The starting design was a nanobody modelled against a SpoVG family protein from Bacillota, lying across the target's strands and adjoining loops with all three CDRs engaged. All structures and binding outcomes described here were computed, not measured.

Target sequence: MEITDIRMNLLDNAGGVKAIGSFSLDNSFAVRGMRVMEDKKGRNFVAFPSRERANGDYEDIAFPLSKEFYHQITDAFMKEFHRKQEEMASQEQDKFQDQGQKPTEDVPKPHRGRGR

Starting nanobody: QVQLVESGGALVQPGGSLRLSCAASGFDYGPNSMRWYRQAPGKEREWVAGIMHHDAIIKYEDSVKGRFTISRDDARNTVYLQMNSLKPEDTAVYYCAKRGVDREVGERLYWGQGTQVTVSS

Structure prediction before any mutation:
């Protein structure tokens, strides 16, 4: 079973949800409602489609049944997320270059919160 | 495979506080969501609080809102339940639970062994 056609939209300032998206299996079955979320420590992770139960609890409604397939899906989604973030960052740099000045770059701010 | 171990249950006077802990192990994939349930003698087990999607969604049963706080320490793979303003009605065995994959039914709740909380004068 092959993961195909990953689609994703980045979100700005959406209460811990950094992206929404979907993927297809063998170009034949679509899973929507995928999210890239950020926890309070700034780590990004993939959340599968879920619904709220009447008691306030949540349950996943679509999910892999093996560790290997779980990592295949989440790794592919995170790769696409990082790719889109790099695209967005390049667009921001191009805007600043067109203005003739870059943002400050002397802040030693590391890349943090990702899978750590 | 999966283990959940609760601790911190004790006898406490009304109005007192306790902090329960739930240490998880054997979870190497899947949803990072943890729940607290409780069961008083002769009653059905009831959901108390949940911390879902890491800590992005936190929910409480109405009777504990404002008194109980759920939190997590991912470095220790542990979830906490801070219980304040305890009432005799809070007396129960407290269980932590986590959803995991089950090949037969697709998904199931996994349970700890429970920790006794007694609120009595």
């Amino acid at each position: 079973m092959e993961i195909t056609d990953i689609r994703m939209n980045l979100l700005d300032n959406a209460g811990g949800v950094k992206a929404i998206g979907s993927f297809s299996l063998d170009n034949s079955f679509a899973v929507r409602g995928m999210r890239v979320m950020e926890d309070k420590k700034g780590r990004n992770f993939v959340a599968f489609p879920s619904r709220e139960r009447a008691n306030g609890d949540y349950e996943d409604i679509a999910f892999p049944l093996s560790k290997e397939f779980y990592h295949q899906i989440t790794d592919a989604f995170m790769k696409e997320f990082h790719r889109k973030q790099e695209e967005m960052a390049s667009q921001e740099q191009d805007k600043f270059q067109d203005q003739g000045q870059k943002p400050t770059e002397d802040v030693p701010k590391p890349h943090r919160g990702r899978g750590r | 495979q999966v283990q959940l171990v609760e601790s911190g249950g004790a006898l406490v006077q009304p109005g007192g506080s306790l902090r329960l802990s739930c240490a998880a192990s054997g979870f190497d994939y899947g949803p990072n969501s943890m729940r607290w349930y409780r069961q008083a003698p002769g009653k059905e087990r009831e959901w108390v609080a949940g911390i879902m999607h890491h800590d992005a969604i936190i929910k409480y049963e109405d009777s504990v809102k404002g008194r109980f706080t759920i939190s997590r320490d991912d470095a220790r793979n542990t979830v906490y339940l801070q219980m304040n303003s305890l009432k005799p009605e809070d007396t129960a065995v407290y269980y932590c639970a986590k959803r995991g994959v089950d090949r037969e039914v697709g998904e199931r709740l996994y349970w700890g062994q429970g920790t006794q909380v007694t609120v009595s004068s």

Residues are numbered sequentially along each chain, not by an antibody scheme. In CDR2, His53 and His54 lay against target Phe45, while Met52 and Ile57 met target Tyr58. Binder Arg35 and Arg99 both formed salt bridges with target Asp57. In CDR1, Asp28 and Tyr29 reached the region around target Lys67, and in CDR3, Val101 and Glu107 rested on target Leu65 and Phe63, respectively.

The first mutant, Gly30Leu with Asp55Glu, ranked lower than the starting design. Gly30 had grazed target Tyr70, and Asp55 had hydrogen-bonded to the backbone of target Lys40. The mutant could not be placed reliably on the target, so the effect of either longer side chain remained unclear.

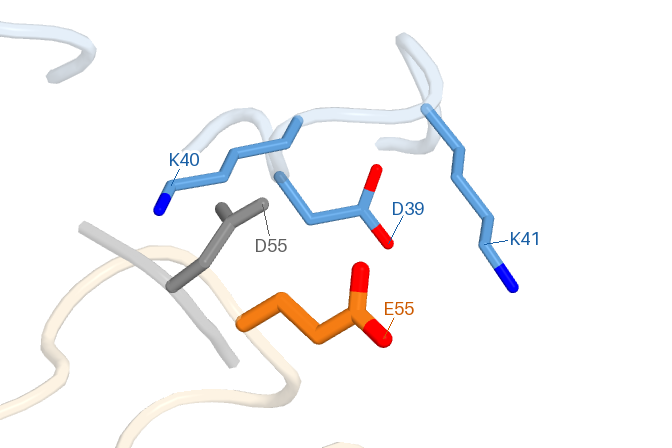
Asp55Glu is shown near target Asp39, Lys40 and Lys41, with the old side chain gray, the new one orange and target residues blue. Dashes in these pictures mark polar contacts in a single prediction; some don't hold up in repeat predictions, and the text doesn't count them.

Combining Tyr29Phe, Ser33Gly and Val101Pro gave a poorer predicted binder. Tyr29 had touched target Ser66, Lys67 and Tyr70, and Val101 target Leu65, whereas Ser33 had no regular partner. No dependable model of the complex emerged, and the starting design was retained.

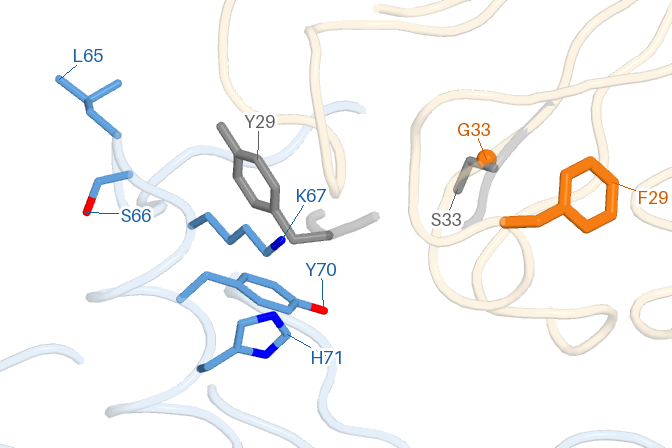
Tyr29Phe and Ser33Gly are overlaid on the earlier pose, with target Ser66, Lys67 and Tyr70.

With His53Phe and Ala56Val, the nanobody ranked far higher. Phe53 gave up the histidine's hydrogen bond to target Ser50, but kept target Met37 and Phe45 and added Ala47 and Tyr58. Ala56 had only brushed target Met37, whereas Val56 packed against Met37, Asp39 and Phe45. Framework Asp74 also gained a salt bridge to target Lys41. Fuller coverage of a largely hydrophobic patch probably outweighed the lost hydrogen bond. Both mutations were carried forward.

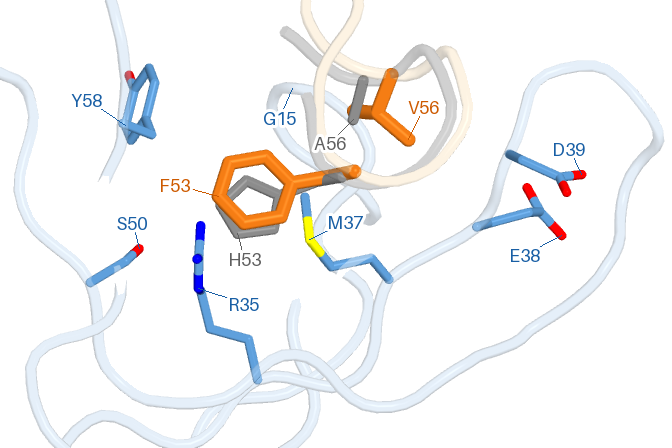
His53Phe and Ala56Val appear among target Met37, Asp39, Ser50 and Tyr58.

Adding Asp28Glu, Met52Tyr and Ile57Thr produced a better predicted binder. Glu28 formed a salt bridge with target Lys67, which Asp28 had merely touched in the preceding design. Tyr52 preserved the packing against target Asp57 and Tyr58 and added a hydrogen bond to Asp57, which a methionine side chain cannot donate. Thr57 stayed against target Tyr58, and binder Arg99 gained a salt bridge to target Asp60. The added polar contacts may have helped, and all three mutations were kept.

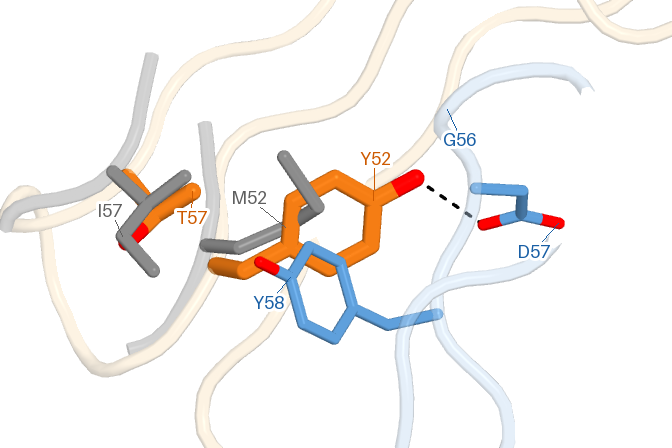
Met52Tyr and Ile57Thr are drawn with target Gly56, Asp57 and Tyr58.

The mutant carrying Tyr52Phe, Val56Pro and Val101Leu was predicted to bind much worse than the best design so far. It had no reliable pose. Phenylalanine lacks the hydroxyl to bond with target Asp57, and proline might have distorted CDR2 beside target Met37 and Phe45, but neither effect could be separated from the change facing target Leu65.

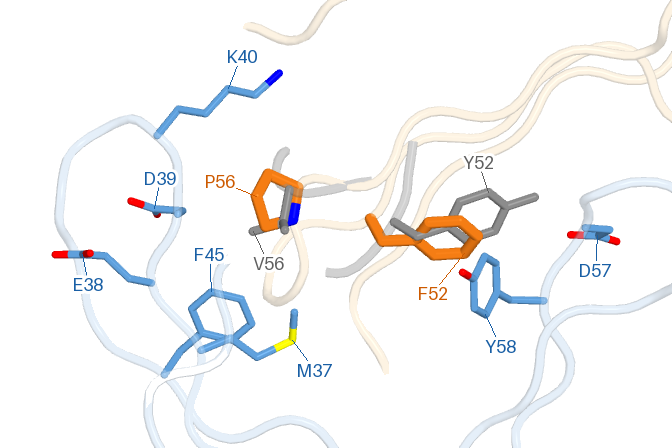
Val56Pro and Tyr52Phe are overlaid on the earlier pose beside target Met37, Phe45, Asp57 and Tyr58.

Glu28Asp with Val101Pro left the ranking essentially unchanged. Asp28 still paired with target Lys67, and Pro101 offered target Leu65 a compact nonpolar surface, much as valine had. Binder Arg99 lost its bridge to target Asp60 at no evident net cost. The pair was not adopted.

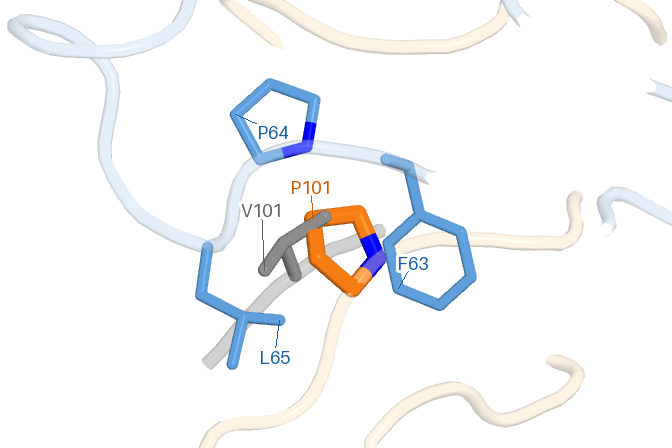
Val101Pro is shown with target Phe63, Pro64 and Leu65.

Together, Tyr29Phe, Val56Ala and Val101Pro ranked far lower. Phe29 and Pro101 made no lasting contacts, and Ala56 retained target Phe45 but lost Met37 and Asp39. Binder Glu28 switched from target Lys67 to His71. Thinner packing at position 56 was a plausible contributor, although contacts changed in all three CDRs.

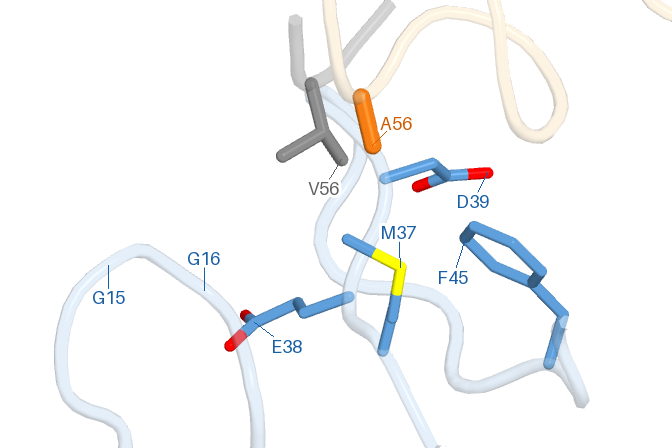
Val56Ala appears beside target Met37, Asp39 and Phe45.

Predicted binding was worse with Glu28Asp, Tyr29Phe, Gly106Leu and Leu109Ile. None of the four new residues engaged the target consistently. Positions 28 and 29 thus surrendered their contacts around target Lys67, apparently with nothing gained in CDR3 to compensate.

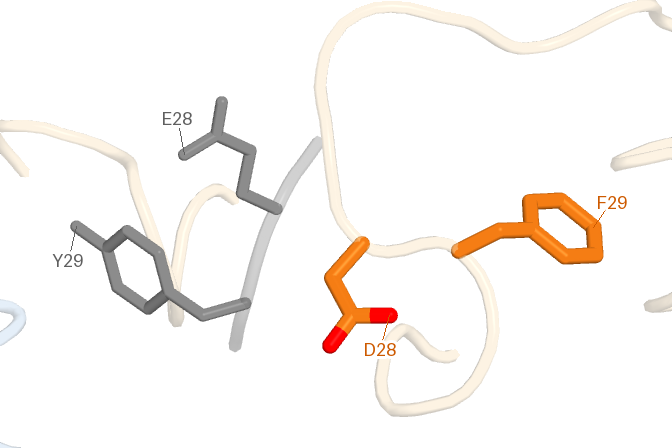
Tyr29Phe and Glu28Asp are shown with the old binder overlaid on the new pose and no target residue near enough to draw.

A much poorer predicted binder resulted from Gly30Tyr, Arg35Phe, Val56Ser and Glu107Val. Its placement was uncertain, leaving only the old contacts as a guide. Phenylalanine removed the charge that had paired with target Asp57, and serine put a small polar group where valine had covered target Met37 and Phe45. Either could have mattered, as could the other two mutations.

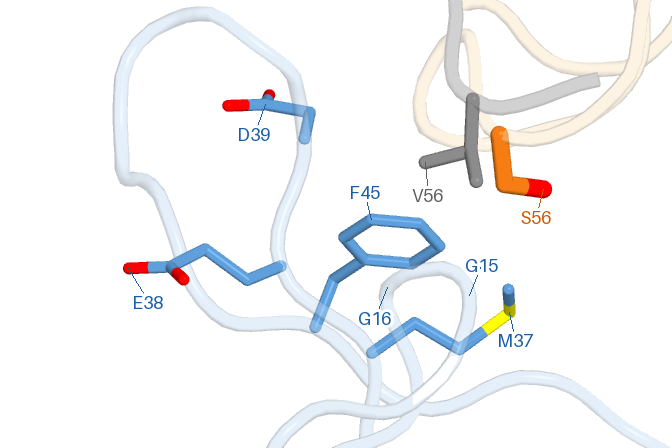
Val56Ser is overlaid on the earlier pose near target Met37, Asp39 and Phe45.

The combination of Phe53Leu, His54Met, Lys59Asn and Glu107Arg ranked much lower. Leu53 no longer reached target Phe45, and Met54 lost a hydrogen bond to target Asp39. Asn59 traded a salt bridge with target Glu52 for hydrogen bonds, while Arg107 remained against target Phe63. Losing the aromatic ring and the charge pair may both have hurt, but neither was tested alone.

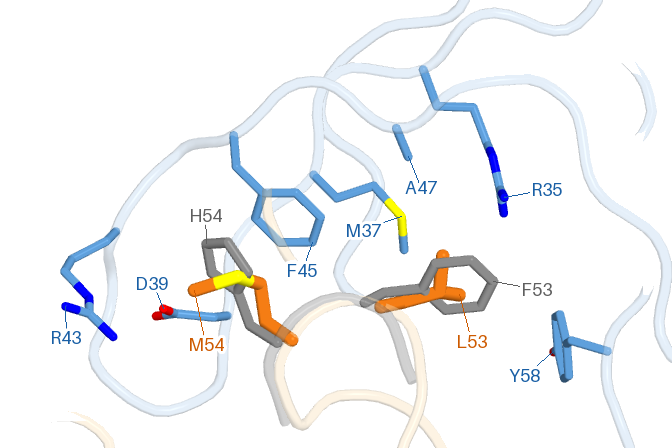
Phe53Leu and His54Met are drawn among target Met37, Asp39, Phe45 and Tyr58.

With Tyr29Lys, Arg35Gln, Asp55Ser and Arg99Tyr, the nanobody was expected to bind far worse. No convincing complex was obtained. The two arginines had paired with target Asp57 and Asp60, so removing both plausibly spoiled the match to this acidic stretch, though the residues facing target Tyr70 and Lys40 changed too.

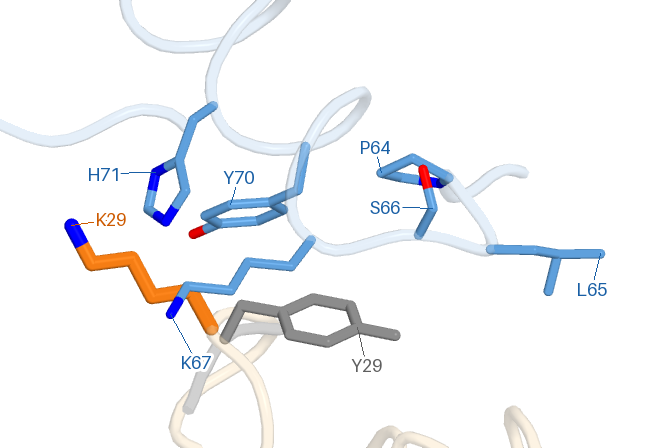
Tyr29Lys is overlaid on the earlier pose beside target Ser66, Lys67 and Tyr70.

The mutant bearing Tyr29Phe, Ser33His, Gly100Val and Glu107Gln ranked higher. His33 hydrogen-bonded to target Asp60, where the shorter serine had found no steady partner, and Gln107 stayed on target Phe63. Phe29 and Val100 made no persistent contact, and the salt bridges to target Lys67 and Asp60 disappeared. The new hydrogen bond may have helped offset these losses, though its share was not isolated. All four mutations entered the best design so far.

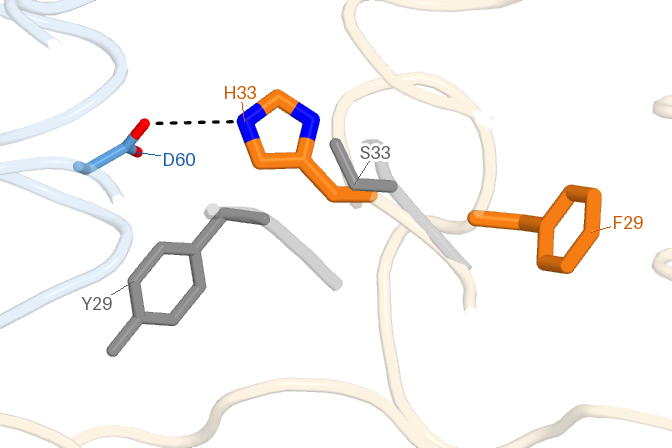
Tyr29Phe and Ser33His are shown with target Asp60, the old binder overlaid on the new pose.

Restoring three starting residues through Glu28Asp, Phe53His and Val56Ala made a far poorer predicted binder. Asp28 regained the bridge to target Lys67. His53 hydrogen-bonded to target Arg35 but lost Tyr58, and Ala56 scarcely reached the target. Because Glu28Asp had been tolerated in an earlier mutant, the result pointed again to hydrophobic packing by the pair at 53 and 56.

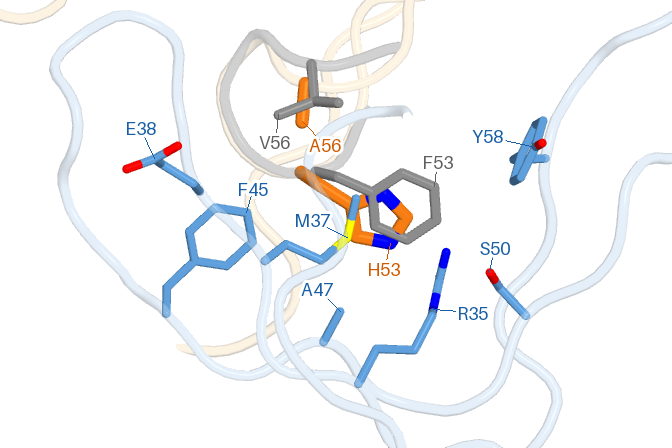
Phe53His and Val56Ala appear with target Arg35, Met37, Phe45 and Tyr58.

His33Asn with Arg99Asp ranked lower. Asn33 only skimmed target Asp60, losing the hydrogen bond, and Asp99 lost the salt bridge to target Asp57. Although Arg99 had sat near the like-charged target Arg53, a negative charge was probably a poorer match for the neighbouring acidic residues.

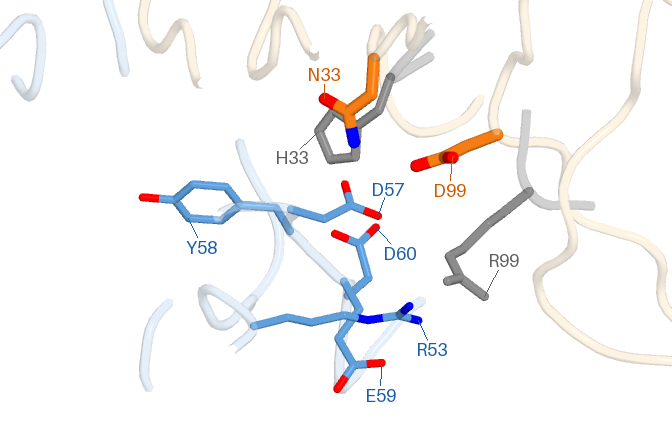
Arg99Asp and His33Asn are drawn near target Arg53, Asp57 and Asp60.

Predicted binding stayed about level with Arg35Lys and His54Met. Lys35 reproduced both the salt bridge to target Asp57 and the hydrogen bond to the backbone of target Tyr58, suggesting that either positive side chain could serve. Met54 lay against target Asp39 and Phe45 without histidine's hydrogen bond. Neither mutation was kept.

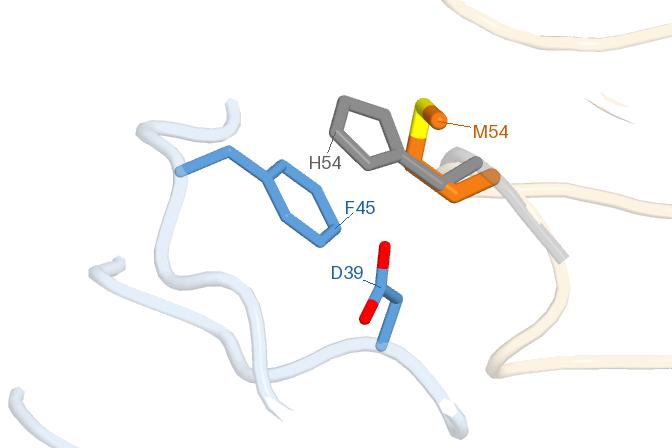
His54Met is shown beside target Asp39 and Phe45.

Introducing Tyr52Arg, Val101Thr and Gly106Val sent the ranking far lower. Arg52 bonded to target Ser50 instead of Asp57 and brought its charge close to target Arg35. Binder Phe53 lost target Tyr58, and binder His54 and Asp55 each lost a hydrogen bond, so repulsion may have unsettled CDR2. Meanwhile, Thr101 shifted from target Leu65 to Phe63, and Val106 found no partner.

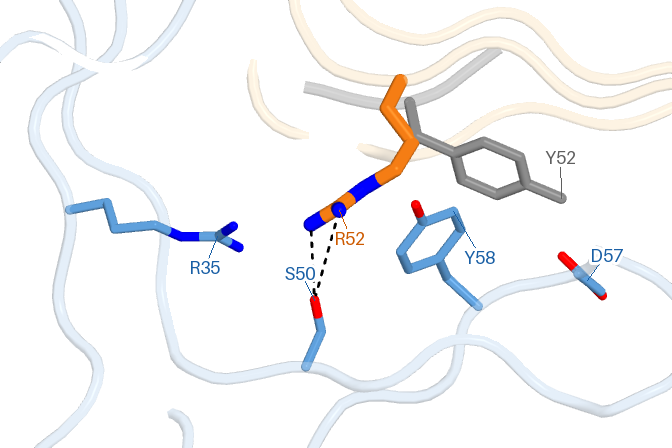
Tyr52Arg appears among target Arg35, Ser50, Asp57 and Tyr58.

The Glu28Tyr and Val101Leu mutant was predicted to bind worse. Tyr28 rested against target His71 instead of hydrogen-bonding to it, while Leu101 still met target Leu65. The lost bond may have contributed, but these modest contact changes did not clearly explain the result.

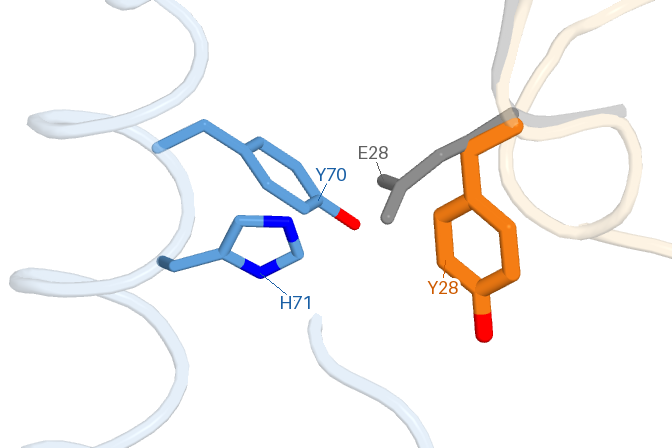
Glu28Tyr is drawn with target Tyr70 and His71.

His33Ile, Tyr52Lys, His54Val and Gln107Trp together ranked much lower. The mutant lacked a trustworthy pose. It had replaced the side chains that hydrogen-bonded to target Asp60, Asp57 and Asp39 and added bulk beside target Phe63. Like arginine, Lys52 might also have been repelled by target Arg35.

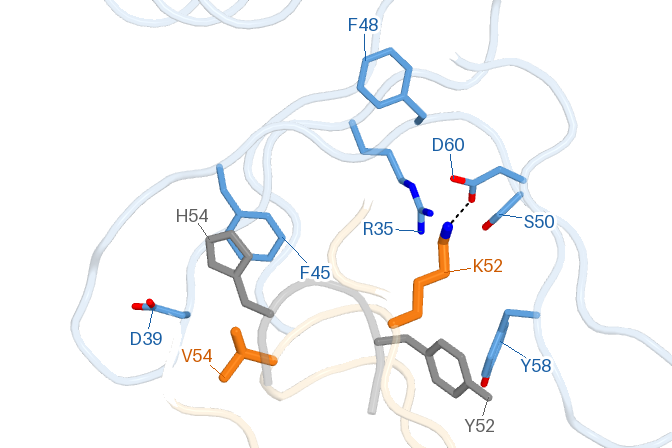
Tyr52Lys and His54Val are overlaid on the earlier pose near target Arg35, Asp39, Phe45 and Tyr58.

The best design overall combined Asp28Glu, Tyr29Phe, Ser33His, Met52Tyr, His53Phe, Ala56Val, Ile57Thr, Gly100Val and Glu107Gln. It ranked far higher than the starting design, and its interface was modelled with confidence.

Final nanobody: QVQLVESGGALVQPGGSLRLSCAASGFEFGPNHMRWYRQAPGKEREWVAGIYFHDVTIKYEDSVKGRFTISRDDARNTVYLQMNSLKPEDTAVYYCAKRVVDREVGQRLYWGQGTQVTVSS

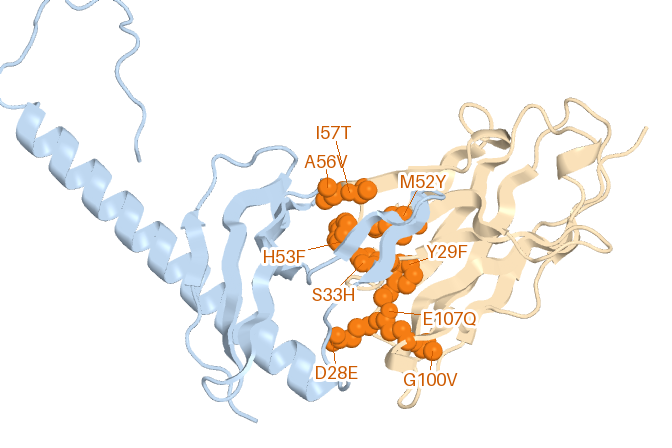
The final complex is shown with the target pale blue, the binder pale orange and side chains that differ from the start as orange spheres.

Against this target, the predictions most clearly favored hydrophobic coverage of target Met37 and Phe45, supplied by an aromatic Phe53 together with a branched Val56. Around that core, they favored partners for the target's acidic residues: hydrogen bonds from Tyr52 and His33 to target Asp57 and Asp60, positive side chains at binder positions 35 and 99 facing target Asp57, and Lys59 facing target Glu52. A compact nonpolar residue at binder position 101 suited target Leu65, whereas the contacts around target Lys67 could be given up when others were gained.

The predictions disfavored mutants with smaller or more polar residues at binder positions 53 and 56, a positive charge at 52 near target Arg35, or no positive charge at 35 or 99. Because mutations always came in groups, these preferences were inferred from combinations rather than established one residue at a time.